Target, a cupin type-2 domain-containing protein from a marine metagenome: MTEPKDLPYTIRGRELIARTDGLKVQILTLAAGEEIPWHSHTIIDDDFFCMEGPMIIETRRPGGAQQLKPGQTFKVPSGQPHRVTGVVGGSCRFLLVQGIGEHDWVPE

Starting antibody Fv, numbered sequentially along each chain: VH: EVKLVESGGGLVQPGGSLKLSCATSGFDFQFYYMYWVRQNSEKRLEWVAFIYDSGSSIFYADIVKGRFTISRDNAKNTLYLQMSRLKSEDTAMYYCTRRELAPVKDTFHTIILADWGQGTLVTVSA VL: DIQMTQTTSSLSASLGDRVTISCRASQDIKNYVNWYQQKPDGTVKLLIFYASKLQSGVPSRFSGSGSGTDYSLTISNLEQEDIATYFCQQPYDDLFTFGGGTKLEIL

Co-folded model of the target and the binder:
Amino acid sequence: MTEPKDLPYTIRGRELIARTDGLKVQILTLAAGEEIPWHSHTIIDDDFFCMEGPMIIETRRPGGAQQLKPGQTFKVPSGQPHRVTGVVGGSCRFLLVQGIGEHDWVPE
Amino acid sequence: EVKLVESGGGLVQPGGSLKLSCATSGFDFQFYYMYWVRQNSEKRLEWVAFIYDSGSSIFYADIVKGRFTISRDNAKNTLYLQMSRLKSEDTAMYYCTRRELAPVKDTFHTIILADWGQGTLVTVSA
Amino acid sequence: DIQMTQTTSSLSASLGDRVTISCRASQDIKNYVNWYQQKPDGTVKLLIFYASKLQSGVPSRFSGSGSGTDYSLTISNLEQEDIATYFCQQPYDDLFTFGGGTKLEIL
């Protein structure tokens, strides 16, 4: 089972750092107004490392958000719906570590 | 100063329609999720509809699905609720409110409804 | 659906009293509870969030407590302006639910 080839969003930048069968490391850049839409992963966790921000990771079940300044991190466990944006009209840049296991992308 | 002003309420017969508006100012409306919450004659509060900042996703309470439509005009800083096939149980004071994030600890923020309009009354009566 | 229950629909107290308003959730909501005050004119104001955090501008005579399924709002040194209806609300789930409200009257 693999991640969809055409993810349902467009962002300013995506830089692949490393990838193996069960782990993917990327740097993502969201311009002002861009988002990673609500989604979840069935097996893997998302580990976010804010590089430029602040950035917001919204979650459901339970509801809320993590607002990260540069240097702060947050893990979204498998199964948890989440959405990523910059703070109110801002841009952000972060390292995303995804793993360990089979990757997918479930629209929420 | 955050300001939310509802309008468009009134008296209508069962089966009728109304369109509510919520004019907003004092914040950058396009970046906030918005809610309609209503208070019925028994004074119970219930959420009705919820819309994302861009309008890309919309959610309704089951009791209004298919009859109500939430929308927003980000250029005019205005939230709307189109109500159709109104029933007596839709009689309520309708409030608009914006979703806010309040800091709790470290990076964690919880969801609050800190800013509410004054409400607009909808009465559905034969 | 997470149901929020306020079994006391109204209560009366005297100026200067301490009152406690209770709210019970149908499941563990892990402190995800907000408390709102609705004045007689219909104005709604947030008092407490995340079970015990005081919203900016709210007098310190208001406090919140509880855990799991059982939560409380306490008003100490009751003042005339505290005449209102008080609602708990859970933001734990996407589909918010509110308690039925507790109307406070001053004797």
């Amino acid at each position: 089972m693999t991640e969809p080839k055409d993810l349902p969003y467009t962002i300013r930048g995506r830089e692949l750092i490393a990838r193996t069968d069960g782990l993917k490391v990327q740097i993502l850049t969201l311009a002002a107004g861009e988002e990673i839409p609500w989604h979840s992963h069935t097996i893997i966790d998302d580990d976010f490392f804010c590089m430029e921000g602040p950035m917001i990771i919204e979650t459901r079940r339970p509801g809320g958000a993590q607002q990260l300044k540069p240097g702060q991190t947050f893990k979204v466990p498998s199964g948890q719906p989440h959405r990523v944006t910059g703070v109110v009209g801002g841009s952000c840049r972060f390292l995303l570590v995804q793993g360990i296991g089979e990757h997918d992308w479930v629209p929420e | 100063e955050v300001k939310l002003v509802e309008s468009g309420g009134g008296l209508v017969q069962p089966g009728g329609s109304l369109k509510l508006s919520c004019a907003t100012s004092g914040f950058d409306f396009q970046f906030y999720y918005m809610y309609w919450v209503r208070q019925n004659s028994e004074k119970r509060l219930e959420w009705v509809a919820f819309i994302y900042d861009s309008g890309s996703s919309i959610f309704y309470a089951d009791i209004v699905k298919g009859r109500f439509t939430i929308s927003r005009d980000n250029a005019k800083n205005t939230l709307y609720l189109q109500m159709s096939r109104l029933k007596s149980e839709d009689t309520a004071m309708y409030y608009c409110t914006r979703r806010e994030l309040a800091p709790v600890k470290d990076t964690f923020h919880t969801i609050i409804l800190a800013d509410w309009g004054q409400g607009t009354l909808v009465t559905v009566s034969a | 659906d997470i149901q929020m229950t306020q079994t006391t629909s109204s209560l009366s107290a005297s100026l200067g009293d301490r009152v406690t308003i209770s709210c019970r959730a149908s499941q563990d909501i892990k402190n995800y509870v907000n408390w709102y005050q609705q004045k007689p004119d219909g104005t709604v104001k947030l008092l407490i969030f995340y079970a015990s955090k005081l919203q900016s501008g709210v007098p310190s005579r208001f406090s919140g407590s509880g855990s799991g399924t059982d939560y409380s709002l306490t008003i100490s040194n009751l003042e005339q302006e505290d005449i209102a209806t008080y609602f708990c609300q859970q933001p734990y789930d996407d589909l918010f639910t509110f308690g039925g409200g507790t109307k406070l009257e001053i004797l």

Every structure and binding effect here is predicted by a model, not measured.

## Candidate 1

With the starting antibody as the parent, what does heavy-chain Phe31Met + Tyr33Gln + Arg99Lys do?

Result: Predicted affinity falls sharply. In the parent, Phe31 rests on target Val88 and Gly89, Tyr33 hydrogen-bonds to target Trp38, Glu58 and Arg83, and Arg99 forms a salt bridge with that glutamate. The candidate cannot be placed reliably, and no single mutation can be blamed.

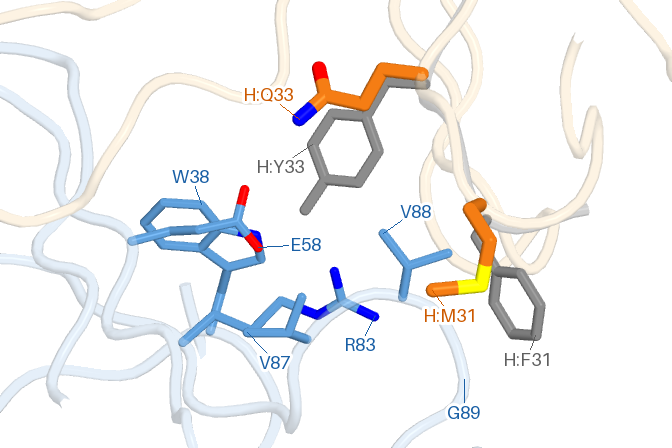
Heavy-chain Phe31Met + Tyr33Gln overlaid on the parent's pose, with old side chains gray, new ones orange, and target residues, including Trp38, Glu58, Arg83 and Val88, blue. Each close-up shows one of several predicted models, with close polar atoms joined by dashes; the text counts only contacts that most of the models share.

## Candidate 2

How does heavy-chain Phe108Met, in CDR-H3, fare?

Result: Predicted binding is about the same, so the parent stays. Methionine loses the ring's packing against target Gln66 but keeps the backbone hydrogen bond to it, suggesting that the ring is dispensable.

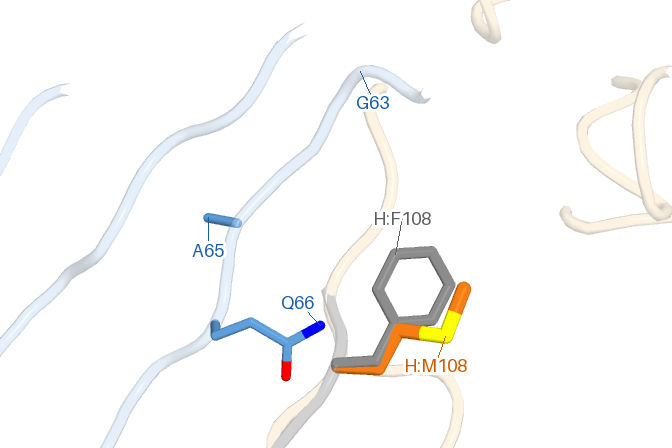
Heavy-chain Phe108Met beside target Gly63, Ala65 and Gln66.

## Candidate 3

What follows from light-chain Pro91Ala, in CDR-L3?

Result: The candidate is far inferior by the score. Proline only grazes target Gly63, and the alanine version has no dependable pose, so the contacts do not explain the loss.

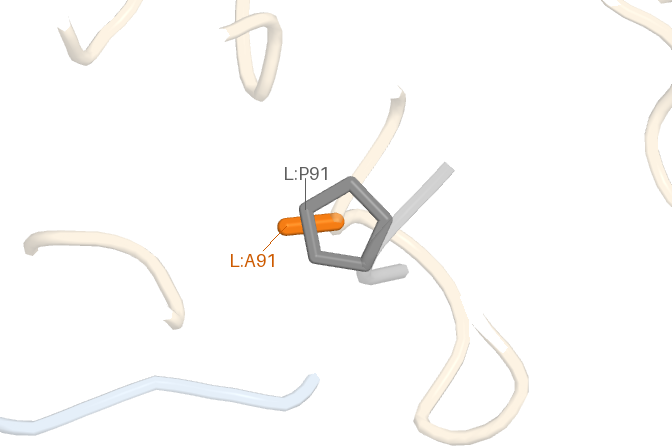
Light-chain Pro91Ala, with no target residue near enough to draw.

## Candidate 4

What happens with heavy-chain Phe108Thr + light-chain Tyr92Arg + light-chain Asp94Ser?

Result: Predicted binding is much weaker. In the parent, Phe108 contacts target Gln66, Tyr92 meets target Pro62 and Gly63, and Asp94 pairs with target Arg60. The new contacts are uncertain. Adding positive charge and removing an acid near target arginines may be unfavorable, but the mutations are not separated.

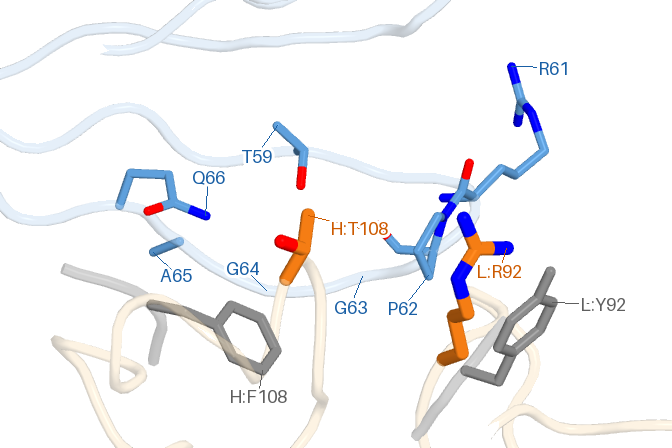
Heavy-chain Phe108Thr + light-chain Tyr92Arg overlaid on the parent's pose, near target Arg61 through Gln66.

## Candidate 5

How does light-chain Pro91Leu compare with the parent?

Result: Predicted affinity rises, making this the new parent. Leucine, like proline, only brushes target Gly63. Nearby, light-chain Asp94 trades target Arg60 for a salt bridge with Arg61, and light-chain Tyr92 loses its backbone hydrogen bond with target Gly63. Since alanine fares badly, removing proline is not enough; leucine's bulk may reposition the loop.

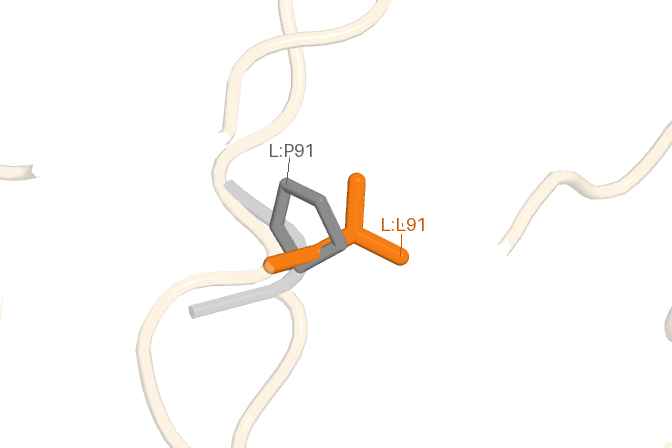
Light-chain Pro91Leu, with no target residue within drawing range.

## Candidate 6

What is the effect of heavy-chain Phe31Tyr, in CDR-H1?

Result: Predicted affinity holds steady, and the parent remains. Either ring lies against target Val88 and Gly89, so the hydroxyl appears to add little. Light-chain Asp94 regains its contacts with target Arg60, without net benefit.

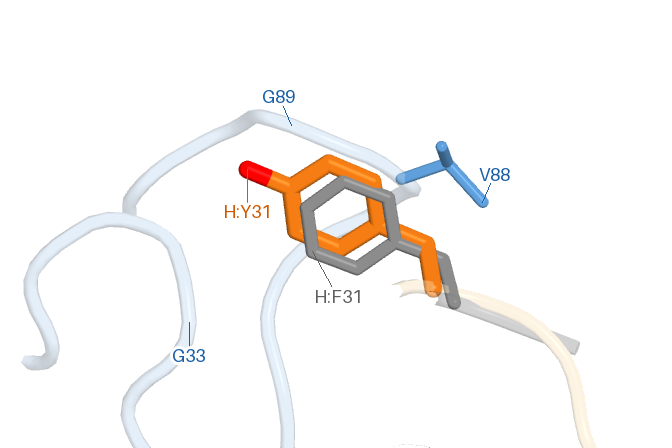
Heavy-chain Phe31Tyr beside target Gly33, Val88 and Gly89.

## Candidate 7

What does heavy-chain Leu101Phe do in CDR-H3?

Result: Predicted binding is stronger, and the mutation is carried forward. Leucine packs against target Ala65 alone, whereas phenylalanine also reaches Glu58 and Gly64. Alanine and glycine leave the strand's backbone accessible, which plausibly suits a broad, flat ring.

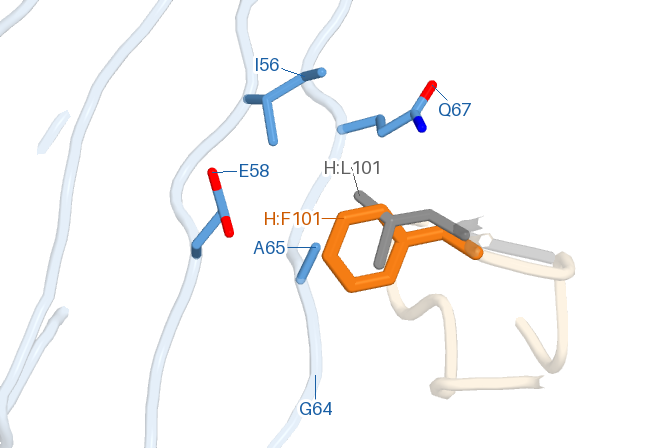
Heavy-chain Leu101Phe among target Ile56, Glu58, Gly64, Ala65 and Gln67.

## Candidate 8

How does heavy-chain Phe31Tyr fare in this new parent?

Result: It is again about level by the score and is not kept. Packing against target Val88 and Gly89 persists, so this loop seems to accept either ring.

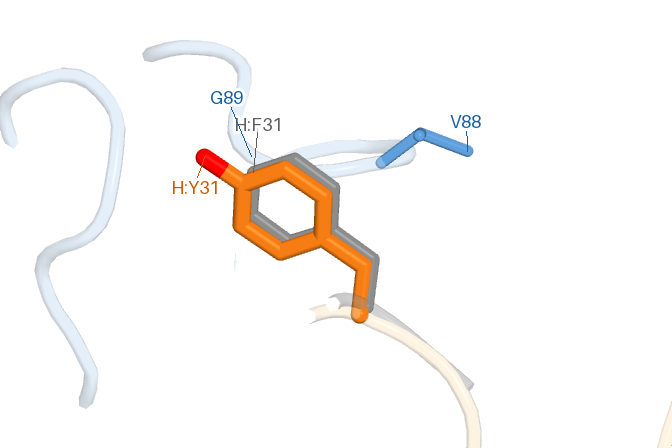
Heavy-chain Phe31Tyr with target Val88 and Gly89.

## Candidate 9

What comes of shortening a CDR-H3 acid with heavy-chain Glu100Asp?

Result: Predicted affinity is essentially unchanged, and the parent stands. Neither acid makes a lasting target contact, which probably explains the indifference.

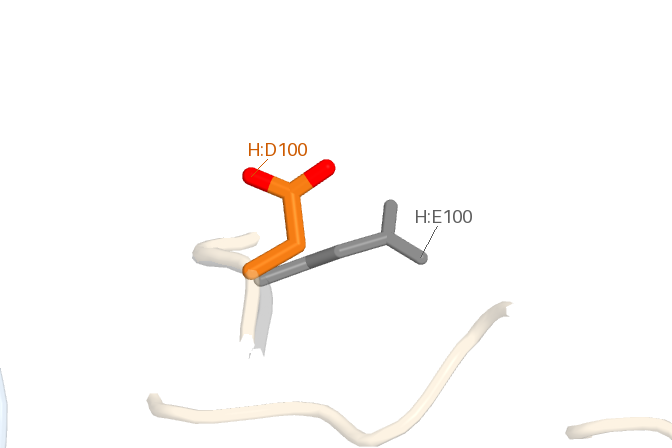
Heavy-chain Glu100Asp, with no target residue close enough to show.

## Candidate 10

How does the neighboring heavy-chain Arg99Asn perform?

Result: It is inferior by the score and is dropped. Short, neutral asparagine loses the salt bridge to target Glu58, and heavy-chain Tyr52 loses its hydrogen bond to target Arg60. New packing by heavy-chain Tyr33 and Phe59 does not compensate, suggesting that the charge pair matters.

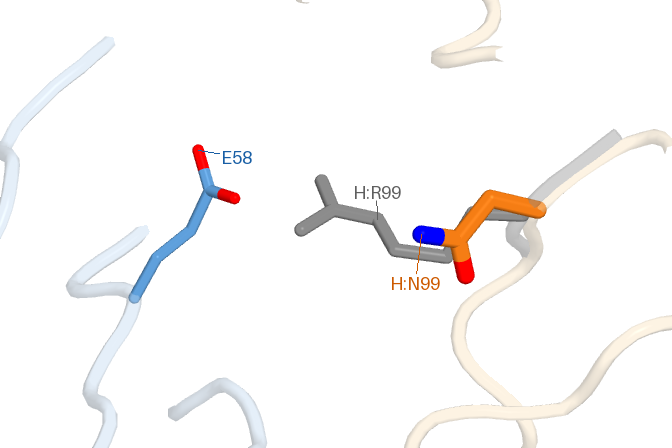
Heavy-chain Arg99Asn near target Glu58.

## Candidate 11

What happens with heavy-chain Glu100Asp + heavy-chain His109Leu + light-chain Leu95Phe?

Result: The candidate is superior by the score, and all three mutations enter the parent. Leu109, like histidine, shares a backbone hydrogen bond with target Ala65 and lies against Ala65 and Gln67. The other two positions have no steady target contact before or after. Glu100Asp alone is neutral, which points toward the other mutations or the combination. Leucine may suit the nonpolar alanine better, but the unchanged contacts cannot settle this.

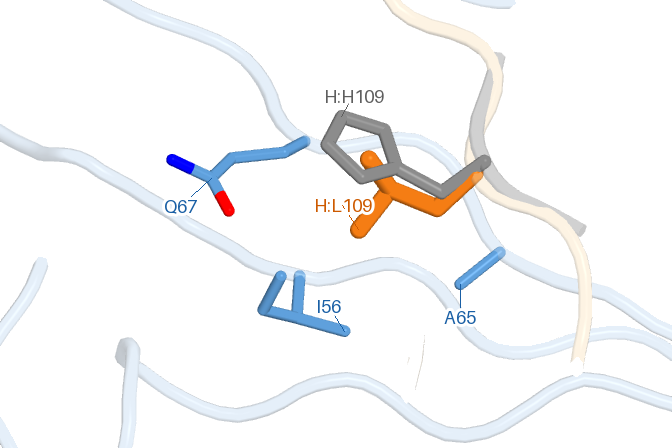
Heavy-chain His109Leu beside target Ile56, Ala65 and Gln67.

## Candidate 12

What is the effect of heavy-chain Ile111Ser, in CDR-H3?

Result: Predicted affinity falls, so isoleucine stays. It covers target Gly63 and Gly64, whereas small, polar serine scarcely reaches Gly64. Heavy-chain Phe108 also loses its hydrogen bond to target Gln66, while light-chain Tyr92 regains its bond to target Gly63 and light-chain Asp94 switches back to target Arg60. Nonpolar bulk over the glycines may help seat both loops.

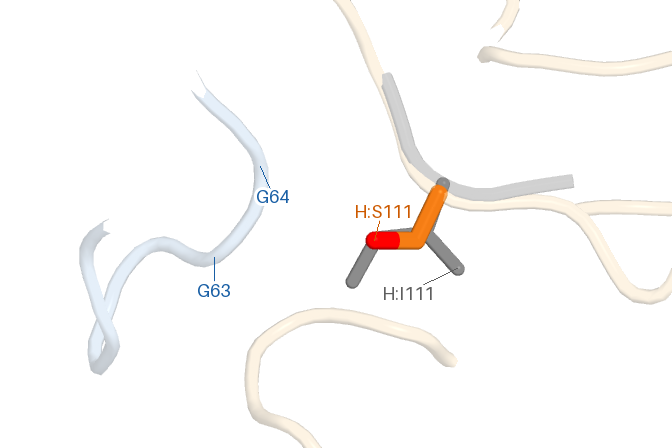
Heavy-chain Ile111Ser with target Gly63 and Gly64.

## Candidate 13

How does heavy-chain Phe59Leu, in CDR-H2, compare?

Result: Predicted binding hardly changes, and the parent is retained. Phenylalanine only skims target Arg60 here, so leucine's lack of a steady contact apparently costs little.

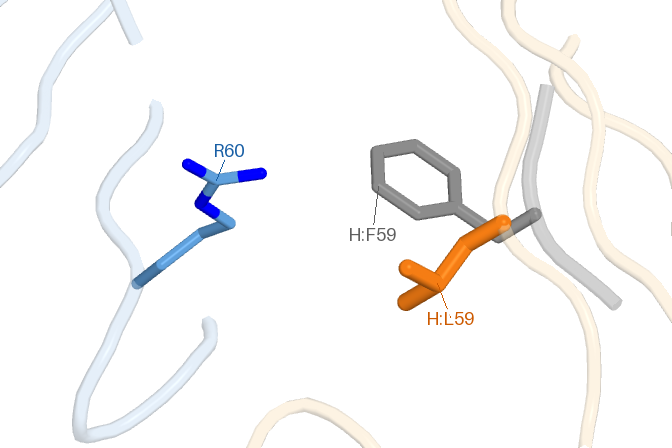
Heavy-chain Phe59Leu near target Arg60.

## Candidate 14

What follows from heavy-chain Thr107Tyr + heavy-chain Leu109Asn + light-chain Leu91Ile?

Result: Predicted binding is far weaker, and none is kept. Tyr107 newly reaches target Thr73 and Phe74 but gives up threonine's hydrogen bond to Gln66 and packing against Gln67. Asn109 loses packing against target Ala65 and Gln67, although both positions keep their backbone pairing. Heavy-chain Phe108 exchanges its hydrogen bond to target Gln66 for packing, and Ile91 still only grazes target Gly63. A poorer fit along the strand may outweigh the new contacts, but the light-chain mutation could also contribute.

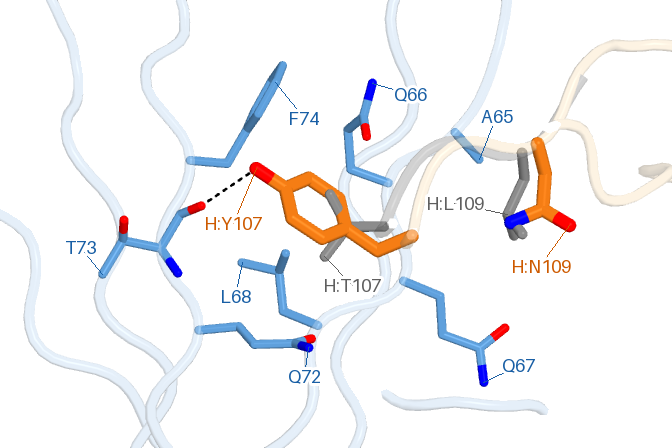
Heavy-chain Thr107Tyr + Leu109Asn along target Ala65 to Leu68 and Gln72 to Phe74.

## Candidate 15

What does heavy-chain Tyr52Met do in CDR-H2?

Result: The candidate is comparable by the score, leaving the parent in place. Methionine still packs against target Trp38 and replaces a hydrogen bond to Arg60 with packing against Arg83, while heavy-chain Phe59 settles onto target Arg60. These exchanges may roughly cancel.

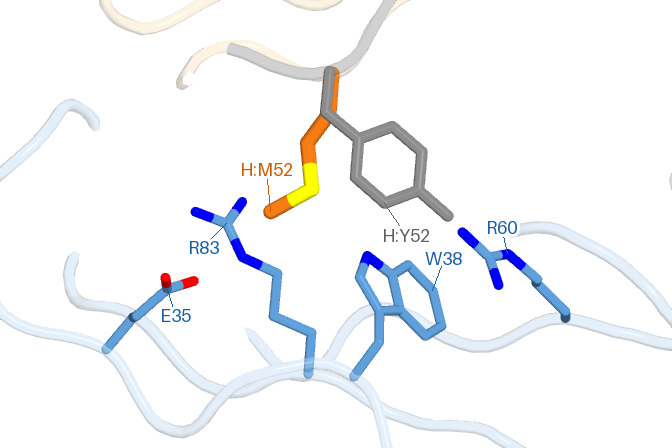
Heavy-chain Tyr52Met among target Glu35, Trp38, Arg60 and Arg83.

## What the predictions favor

The best design carries heavy-chain Glu100Asp + Leu101Phe + His109Leu and light-chain Pro91Leu + Leu95Phe. Its interface is confidently modelled, and its predicted binding is far stronger than the starting antibody's.

Final sequence: VH: EVKLVESGGGLVQPGGSLKLSCATSGFDFQFYYMYWVRQNSEKRLEWVAFIYDSGSSIFYADIVKGRFTISRDNAKNTLYLQMSRLKSEDTAMYYCTRRDFAPVKDTFLTIILADWGQGTLVTVSA VL: DIQMTQTTSSLSASLGDRVTISCRASQDIKNYVNWYQQKPDGTVKLLIFYASKLQSGVPSRFSGSGSGTDYSLTISNLEQEDIATYFCQQLYDDFFTFGGGTKLEIL

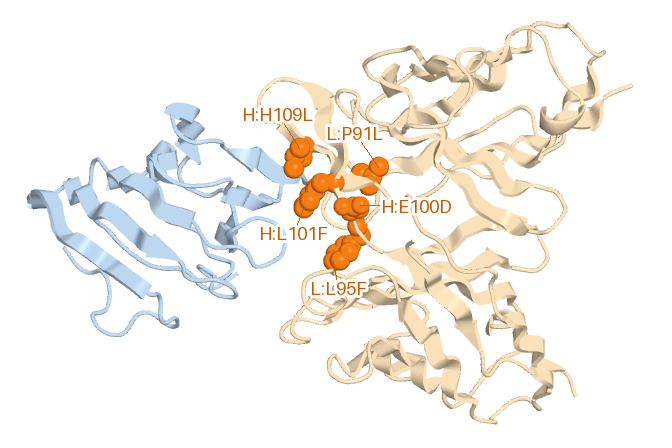
The final complex, with the target pale blue, the antibody pale orange and mutated side chains as orange spheres.

The predictions favor a CDR-H3 that pairs backbone to backbone with target Ala65 and Gln67. Around this strand, the preferred heavy-chain residues are an aromatic ring at 101 and nonpolar bulk at 111, with less direct support for small, hydrogen-bonding Thr107 and nonpolar Leu109.

Target Glu58 is best met by the positive charge of heavy-chain Arg99. Heavy-chain Tyr33 also hydrogen-bonds to it, and heavy-chain Asp53 pairs with target Arg83, though neither is tested alone. Target Val88 and Gly89 accept phenylalanine or tyrosine at heavy-chain 31. The favored light chain has Leu91, with Tyr32 and Tyr92 against target Pro62 and acidic Asp94 beside target Arg61.

Heavy-chain 52 and 108 tolerate methionine, 59 leucine and 100 aspartate. The predictions argue against removing the charge at heavy-chain 99, placing a small polar residue at heavy-chain 111, using alanine at light-chain 91, or replacing several packing residues with polar ones at once.